# Mutating a minibinder against a class I SAM-dependent methyltransferase

The surface this binder covers on its target, a class I SAM-dependent methyltransferase, combines a helix face with neighboring loops. Leucine, alanine and threonine lie along the helix, followed by arginine and lysine, while the loops offer a proline and several polar side chains.

Target sequence: MSLSYKLRDLVLPRTEILKEAGIEEGYRVLDFGCGPGSYVLPVSRLVGERGVVYAVDKNPLAIATVNRLIAKNRLTNVRTILSDCNTGLPTESIDVVLLYDVIHDLGNRRSVLAELHRVLRRQGVLSVSDHHLTRGDIICAVSDGGLFELSTEGRRTYRFTKTVTEPEEKRDKEGTSIESP

Starting binder, 68 residues: MMTIEEAVEDYLRRLRSGELDKLAEKFMGSSAGGYSSIENAKMMLFLEPLPPEAKDAIDEALDELEAQ

The predicted pose of the binder on its target:
Amino acid sequence: MSLSYKLRDLVLPRTEILKEAGIEEGYRVLDFGCGPGSYVLPVSRLVGERGVVYAVDKNPLAIATVNRLIAKNRLTNVRTILSDCNTGLPTESIDVVLLYDVIHDLGNRRSVLAELHRVLRRQGVLSVSDHHLTRGDIICAVSDGGLFELSTEGRRTYRFTKTVTEPEEKRDKEGTSIESP
Amino acid sequence: MMTIEEAVEDYLRRLRSGELDKLAEKFMGSSAGGYSSIENAKMMLFLEPLPPEAKDAIDEALDELEAQ
């Protein structure tokens, strides 16, 4: 029994997974829990020179492995971040967050979801999959705390969007206008 | 006396057998369970006492498996 046959079957789902995430050229993508970079190279190619991939992992070996991948492939649009939560990225600067096979292993899930919510732009997508969890567990875990709501169930992933903000206390996020009493 | 090709085949055998997953668990604890077998293999390769050219060949073989 050849290993290559089994691994080929596993690799095809990654193509479908990234297709479901809706990544476009020029996008800023956060791969939270990037591991050794299974999604880094294909995402780097999808977003292109005008986009960027932020590869975040708490494991120094994962980051070291991704840095080796970056150097080997001469990638100019990938940045690594060693962290278990805080990314240091600007608020609402990310178009798509990938959270693949991570949610089951988060000891600080609420803090992570808050950070992902902070960095994701208002119309941005949180793409989730986790083969260790049932559908119900994924939806409950990501929706808990009210920051994200399920938008689409794909074949391989669940697409979440930021919960609609409360309309009555909107201070202008851009215009900086002060309301007249 | 292992050739580069033999080093690659041996490492892929260790991947197939689950040995590298167990090694990852030993090194990283339960966090290893959050990674795929190829992912664990890539991370454990960083620590292997192998010449750089053998590691590069193994890494390329793992990339090929991952891309297929």
């Amino acid at each position: 029994m050849s290993l290559s046959y089994k691994l080929r079957d596993l690799v095809l789902p990654r193509t479908e997974i990234l297709k479901e995430a809706g990544i476009e050229e020029g996008y800023r993508v956060l791969d939270f829990g990037c591991g050794p970079g299974s999604y880094v190279l294909p995402v780097s190619r999808l977003v292109g020179e005008r986009g960027v991939v932020y590869a975040v992992d708490k494991n120094p070996l994962a980051i070291a492995t991704v840095n080796r991948l970056i150097a080997k492939n001469r990638l100019t649009n990938v940045r690594t971040i060693l962290s278990d939560c805080n990314t240091g990225l600007p608020t609402e600067s990310i178009d798509v967050v990938l959270l693949y096979d991570v949610i089951h292993d988060l000891g600080n899930r609420r803090s992570v979801l808050a950070e992902l919510h902070r960095v994701l732009r208002r119309q941005g997508v949180l793409s989730v999959s986790d083969h260790h969890l049932t559908r119900g567990d994924i939806i409950c875990a990501v929706s808990d705390g009210g920051l994200f709501e399920l938008s689409t169930e794909g074949r391989r992933t669940y697409r979440f969007t930021k919960t609609v903000t409360e309309p009555e206390e909107k201070r202008d996020k851009e215009g900086t206008s002060i309301e007249s009493p | 006396m292992m050739t580069i090709e033999e080093a690659v085949e041996d490492y892929l055998r260790r991947l197939r057998s689950g040995e590298l997953d167990k090694l990852a668990e030993k090194f990283m604890g339960s966090s290893a369970g959050g990674y795929s077998s190829i992912e664990n293999a890539k991370m454990m390769l960083f620590l292997e006492p192998l010449p750089p050219e053998a590691k590069d060949a193994i890494d390329e073989a793992l990339d090929e498996l991952e891309a297929q």

All structures and binding effects described here are computed predictions, not measurements. Each round mutates the parent, the best design so far, and only improvements carry forward. Target residues are always identified as the target's; all others belong to the binder.

## Round 1: F46→D and K55→L

Problem: What happens to binding in the F46→D, K55→L variant?

Solution: It is predicted to go down. In the parent, F46 in helix 4 rests against target L61 and A64, and K55 in helix 5 grazes target R68. The variant cannot be placed reliably, so its contacts are unknown. Putting a charge against nonpolar side chains is plausibly costly, but either mutation could be responsible.

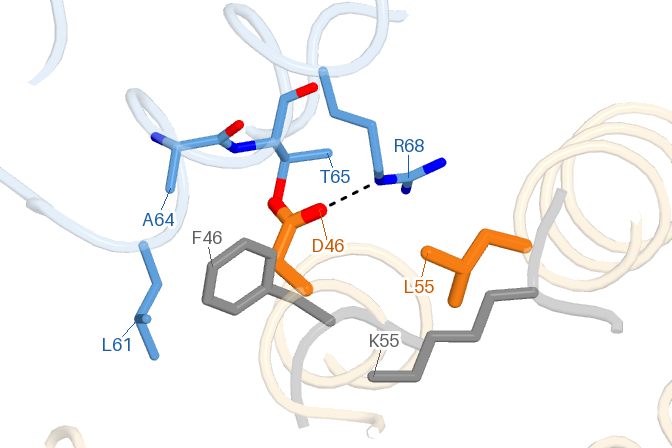
F46→D and K55→L near target L61, A64, T65 and R68, with old side chains gray, new ones orange and target residues blue. These views use one predicted model apiece and draw its polar contacts as dashes; the text goes by what most predictions agree on, which may be fewer bonds.

## Round 2: Q68→W

Problem: Does the Q68→W variant represent an improvement in binding?

Solution: No; predicted binding is neither better nor worse. The binder's terminal glutamine only brushes target L12, whereas tryptophan lies against target L10 and P13. Extra contact may be worth little at a potentially mobile chain end.

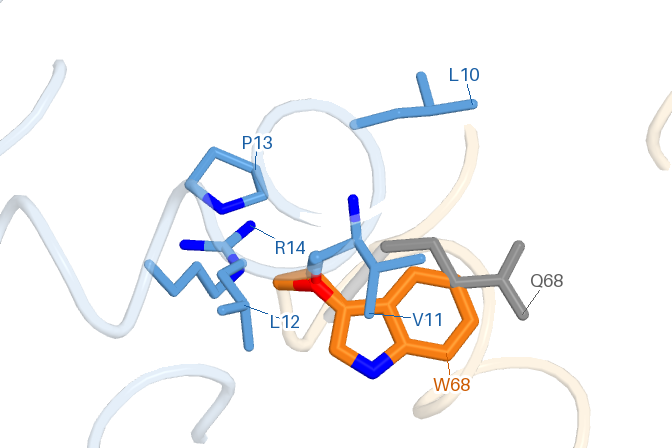
Q68→W beside target L10 through R14, with the old binder laid onto the new pose.

## Round 3: F46→V

Problem: Does F46→V hurt binding?

Solution: No, it is predicted to help. Phenylalanine contacts target L61 and A64, while valine settles against target A64 and T65. A compact, branched side chain probably fits this helix face better than a large ring does. V46 enters the parent.

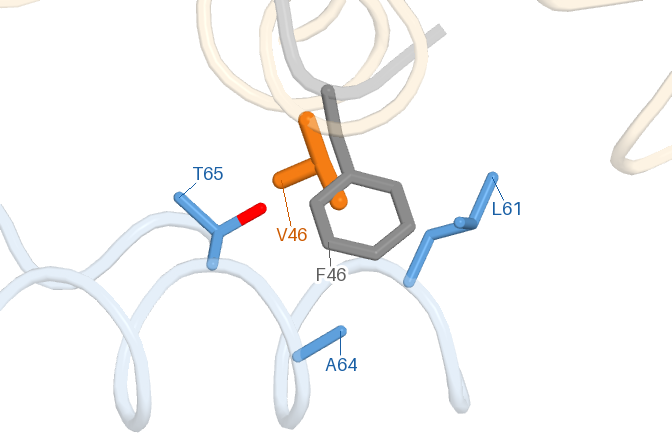
F46→V beside target L61, A64 and T65.

## Round 4: G34→S

Problem: What happens to binding in the G34→S variant?

Solution: It is expected to go up. G34 in helix 3 skims target D105; serine lightly touches target D101, H104, D105 and H132. Elsewhere, M28 gains contact with target N59. A small hydroxyl group may suit this polar patch, or replacing glycine may steady the backbone. S34 is carried forward.

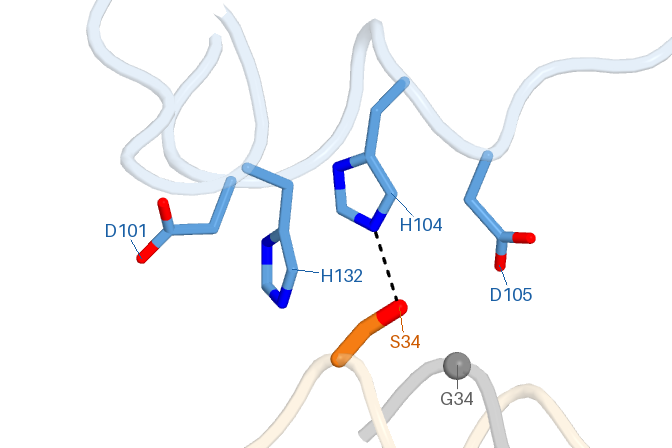
G34→S near target D101, H104, D105 and H132.

## Round 5: V46→Y and Q68→S

Problem: Is the V46→Y, Q68→S variant an improvement?

Solution: No, it is a predicted regression. In this parent, V46 reaches target L61, A64 and T65, and tyrosine loses the threonine contact. At the binder's end, serine gives up a faint contact with target V11. A poorly fitting ring would agree with round 3, although the two mutations are not separated.

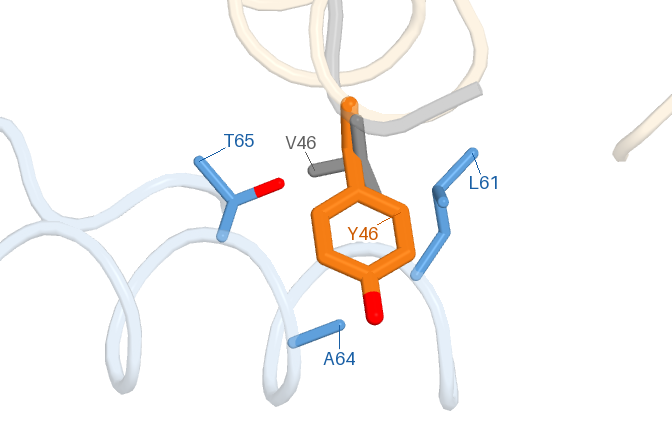
V46→Y beside target L61, A64 and T65.

## Round 6: A67→G

Problem: Does A67→G hurt binding?

Solution: No, computed binding is essentially unchanged. At the end of helix 5, alanine and glycine both just graze target V11, so the methyl group seems to contribute little. The parent keeps A67.

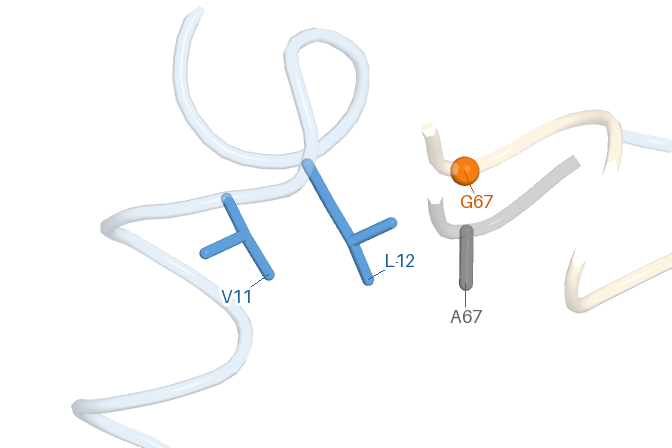
A67→G near target V11 and L12.

## Round 7: G33→L

Problem: What happens to binding in the G33→L variant?

Solution: It is predicted to stay put. G33 in helix 3 lightly touches target H132, and leucine finds no lasting partner. The added hydrophobic surface presumably earns nothing because it is not buried against the target.

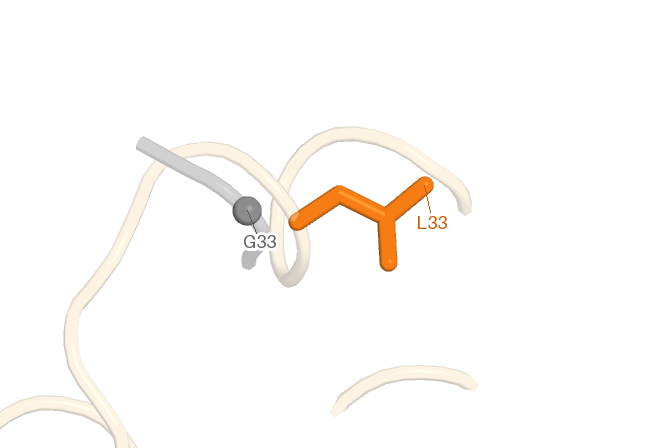
G33→L, with no target residue close enough to draw.

## Round 8: V46→D and Q68→E

Problem: Do V46→D and Q68→E together improve binding?

Solution: No, the prediction is a large regression. D46 abandons valine's contacts with target L61, A64 and T65 for a salt bridge with target R68, while the binder's E68 pairs with target R8. K42 gains a backbone hydrogen bond to target R68, and D63 pairs with target K72, but D56 loses its contacts with both of those residues.

Exposed ion pairs compete with water, and these probably fail to repay the lost nonpolar packing. Neither mutation is tested alone.

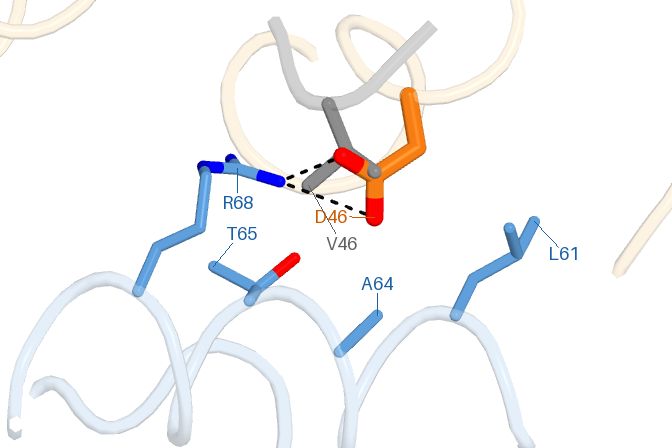
V46→D beside target L61, A64, T65 and R68.

## Round 9: F27→R and A61→E

Problem: Does combining F27→R with A61→E hurt binding?

Solution: No, it is predicted to help. Binder positions 27 in helix 2 and 61 in helix 5 make no consistent target contact in either parent or variant, and M28 loses its contact with target N59. The contacts do not explain the gain, and neither mutation can be credited alone. Both enter the parent.

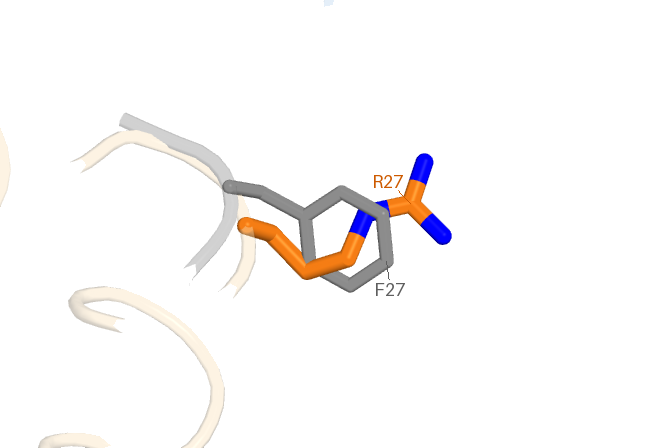
F27→R, with no target residue near enough to show.

## Round 10: M43→Q and D59→E

Problem: What happens to binding in the M43→Q, D59→E variant?

Solution: Predicted binding falls sharply. M43 in helix 4 nestles against target P36, L61 and A62. Glutamine loses the leucine contact and adds a hydrogen bond to target N59. In helix 5, E59 retains aspartate's salt bridges with target R68 and K72 and also leans against the arginine. A polar amide may be unwelcome in methionine's nonpolar site, but the longer acid could share the blame.

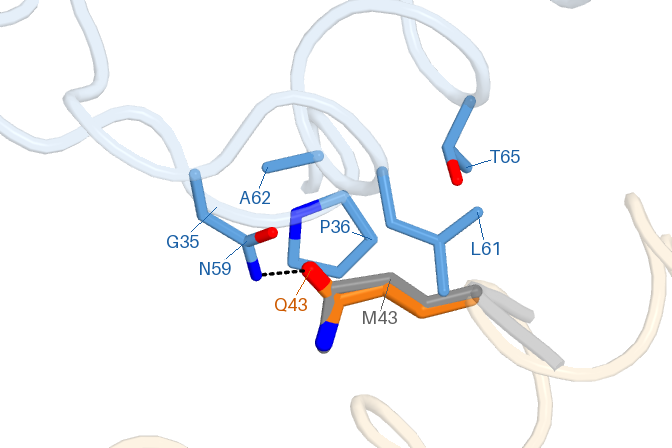
M43→Q among target G35, P36, N59, L61, A62 and T65.

## Round 11: L47→Y

Problem: Does the L47→Y variant represent an improvement?

Solution: No, it is a computed regression. Both side chains reach target L61 from helix 4, but with tyrosine present, V46 loses target A64 and T65. D56 switches its salt bridge from target R68 to target K72, and K42 gains a hydrogen bond to target S38. The larger ring appears to keep its own contact at its neighbor's expense.

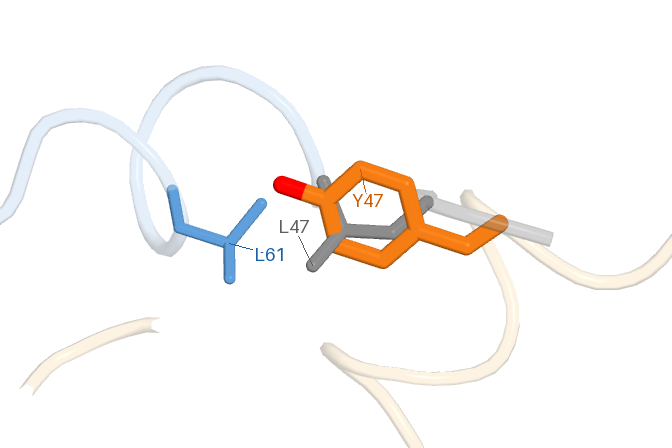
L47→Y beside target L61.

## Round 12: V46→W

Problem: Does V46→W hurt binding?

Solution: Yes, it is predicted to hurt. Tryptophan lies against target R68 instead of target A64 and T65. L47 also loses target L61, and D59 loses its salt bridge with target R68. Together with the phenylalanine and tyrosine variants, this suggests that aromatic bulk fits poorly here.

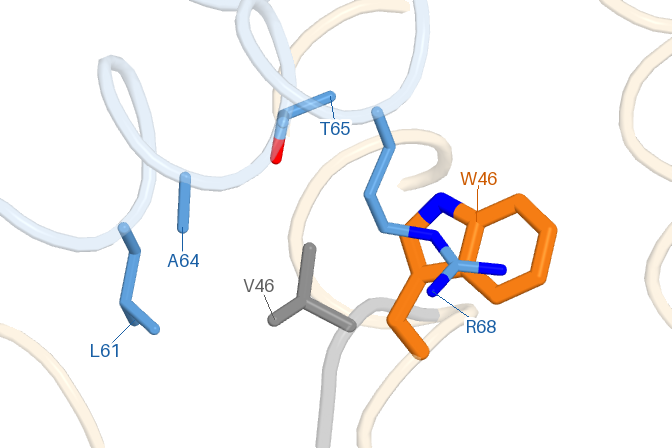
V46→W near target L61, A64, T65 and R68.

## Round 13: E60→D

Problem: What happens to binding in the E60→D variant?

Solution: It is expected to rise. E60 in helix 5 hardly engages target K72, whereas aspartate forms a salt bridge with it. The shorter side chain may position the same charge better, with less flexibility to lose on binding. That apparently outweighs the loss of a hydrogen bond that S34 makes to target D105 in this parent. D60 is carried forward.

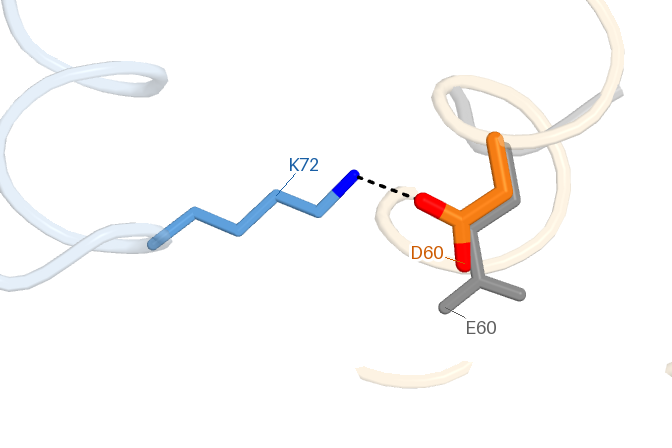
E60→D beside target K72.

## Round 14: D56→Q

Problem: Is the D56→Q variant an improvement?

Solution: No, modelled binding gets worse. D56 in helix 5 forms a salt bridge with target R68 and meets target K72 through packing and a backbone hydrogen bond. Neutral glutamine merely brushes that lysine, and the binder shifts.

S31 and S34 gain hydrogen bonds to target D105 and H104, respectively, and Y35 meets target G35. However, M28, K42 and K55 lose their respective contacts with target L61, P36 and R68. The aspartate probably helps anchor the whole arrangement.

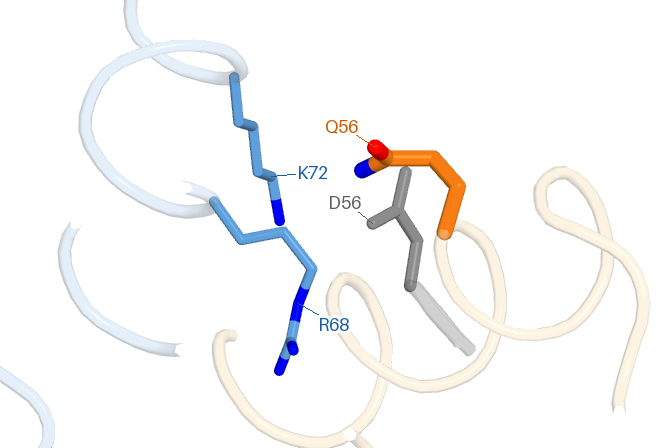
D56→Q beside target R68 and K72.

## Round 15: M43→Q

Problem: Does M43→Q on its own hurt binding?

Solution: Yes, it weakens predicted binding. Glutamine again keeps target P36 and A62 but loses target L61. It hydrogen-bonds to target N59 and the backbone of target A62. Y35 also gains a hydrogen bond to target N59, while E66 loses one to target S38.

The new bonds seem a poor trade for methionine's hydrophobic fit. Round 10's larger drop suggests an added cost from D59→E, though the parents differ.

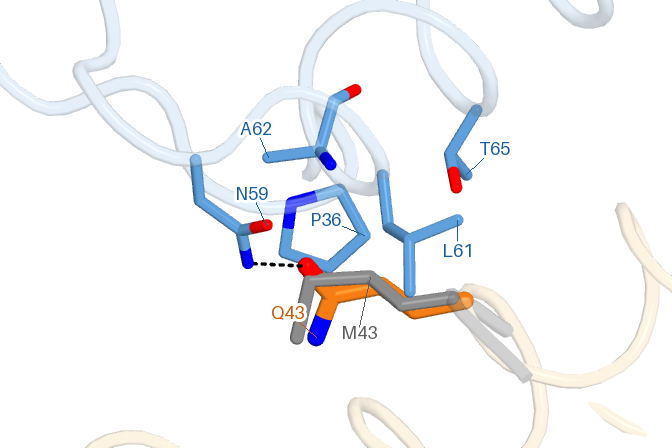
M43→Q among target P36, N59, L61, A62 and T65.

## Round 16: E66→K

Problem: What happens to binding in the E66→K variant?

Solution: It is predicted to go down. E66, late in helix 5, forms a salt bridge with target R14 and a hydrogen bond to target S38. Lysine loses both and brings a positive charge near the arginine, and the binder changes position. Exchanging attraction for repulsion is the likely cause.

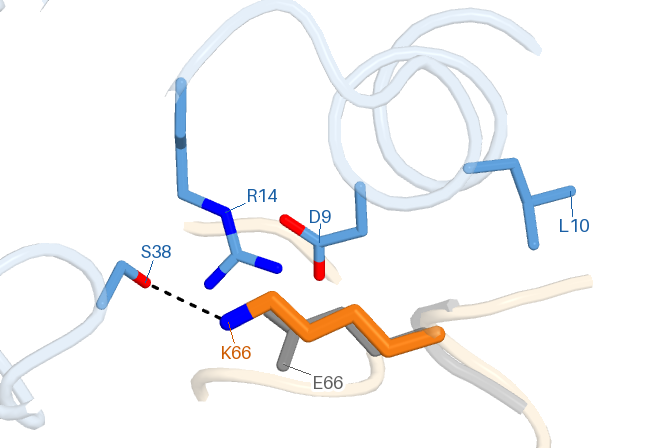
E66→K near target D9, L10, R14 and S38, with the old binder laid onto the new pose.

## Round 17: L45→A

Problem: Does L45→A improve binding to the target?

Solution: No, it is a predicted regression. L45 in helix 4 only skims target R68, and alanine makes no persistent contact. So small a contact change hardly explains the result; leucine may instead support the binder's own fold. The parent keeps L45.

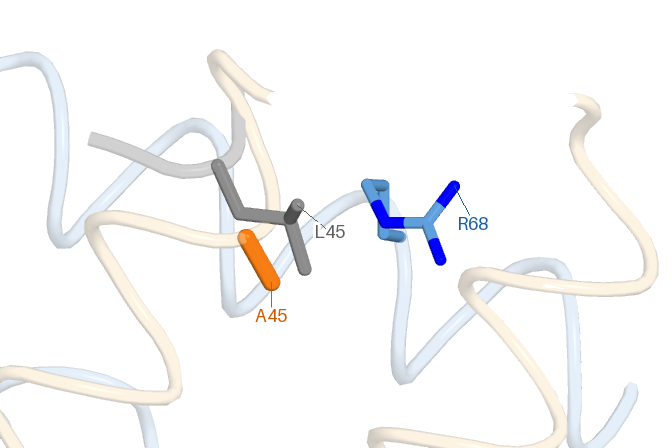
L45→A near target R68.

## The resulting design

The best design is the round 13 variant, which carries F27→R, G34→S, F46→V, E60→D and A61→E. Its predicted binding is far better than the starting binder's, and its interface is modelled with confidence.

Final sequence: MMTIEEAVEDYLRRLRSGELDKLAEKRMGSSAGSYSSIENAKMMLVLEPLPPEAKDAIDDELDELEAQ

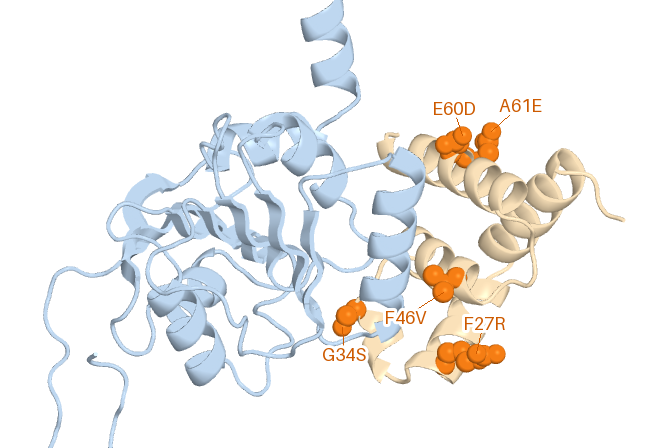
The final complex, with the target pale blue, the binder pale orange and side chains that differ from the start as orange spheres.

## What this target wants from a binder

The predictions favor a closely fitted nonpolar center on helix 4: flexible methionine at binder position 43 against target P36, L61 and A62, compact valine at 46 against target A64 and T65, and leucine at 47 against target L61. Around it, M28 also covers target L61, while Y35, E39 and K42 meet target P36.

On helix 5, they favor acids facing the target's basic residues. D56 and D59 pair with target R68, D60 with target K72, and E66 with target R14. Length matters as well as charge, since aspartate outperforms glutamate at binder position 60. Elsewhere on the binder, they prefer serine to glycine at 34, leucine to alanine at 45, and R27 with E61 as a pair, for less certain reasons.

The predictions argue against aromatic bulk at binder positions 46 and 47, glutamine at 43, neutralizing D56 and reversing the charge of E66. Aspartate at 46 is also suspect, though it appears only in double mutants. Additional hydrogen bonds and salt bridges are not favored when they come at the expense of the nonpolar center.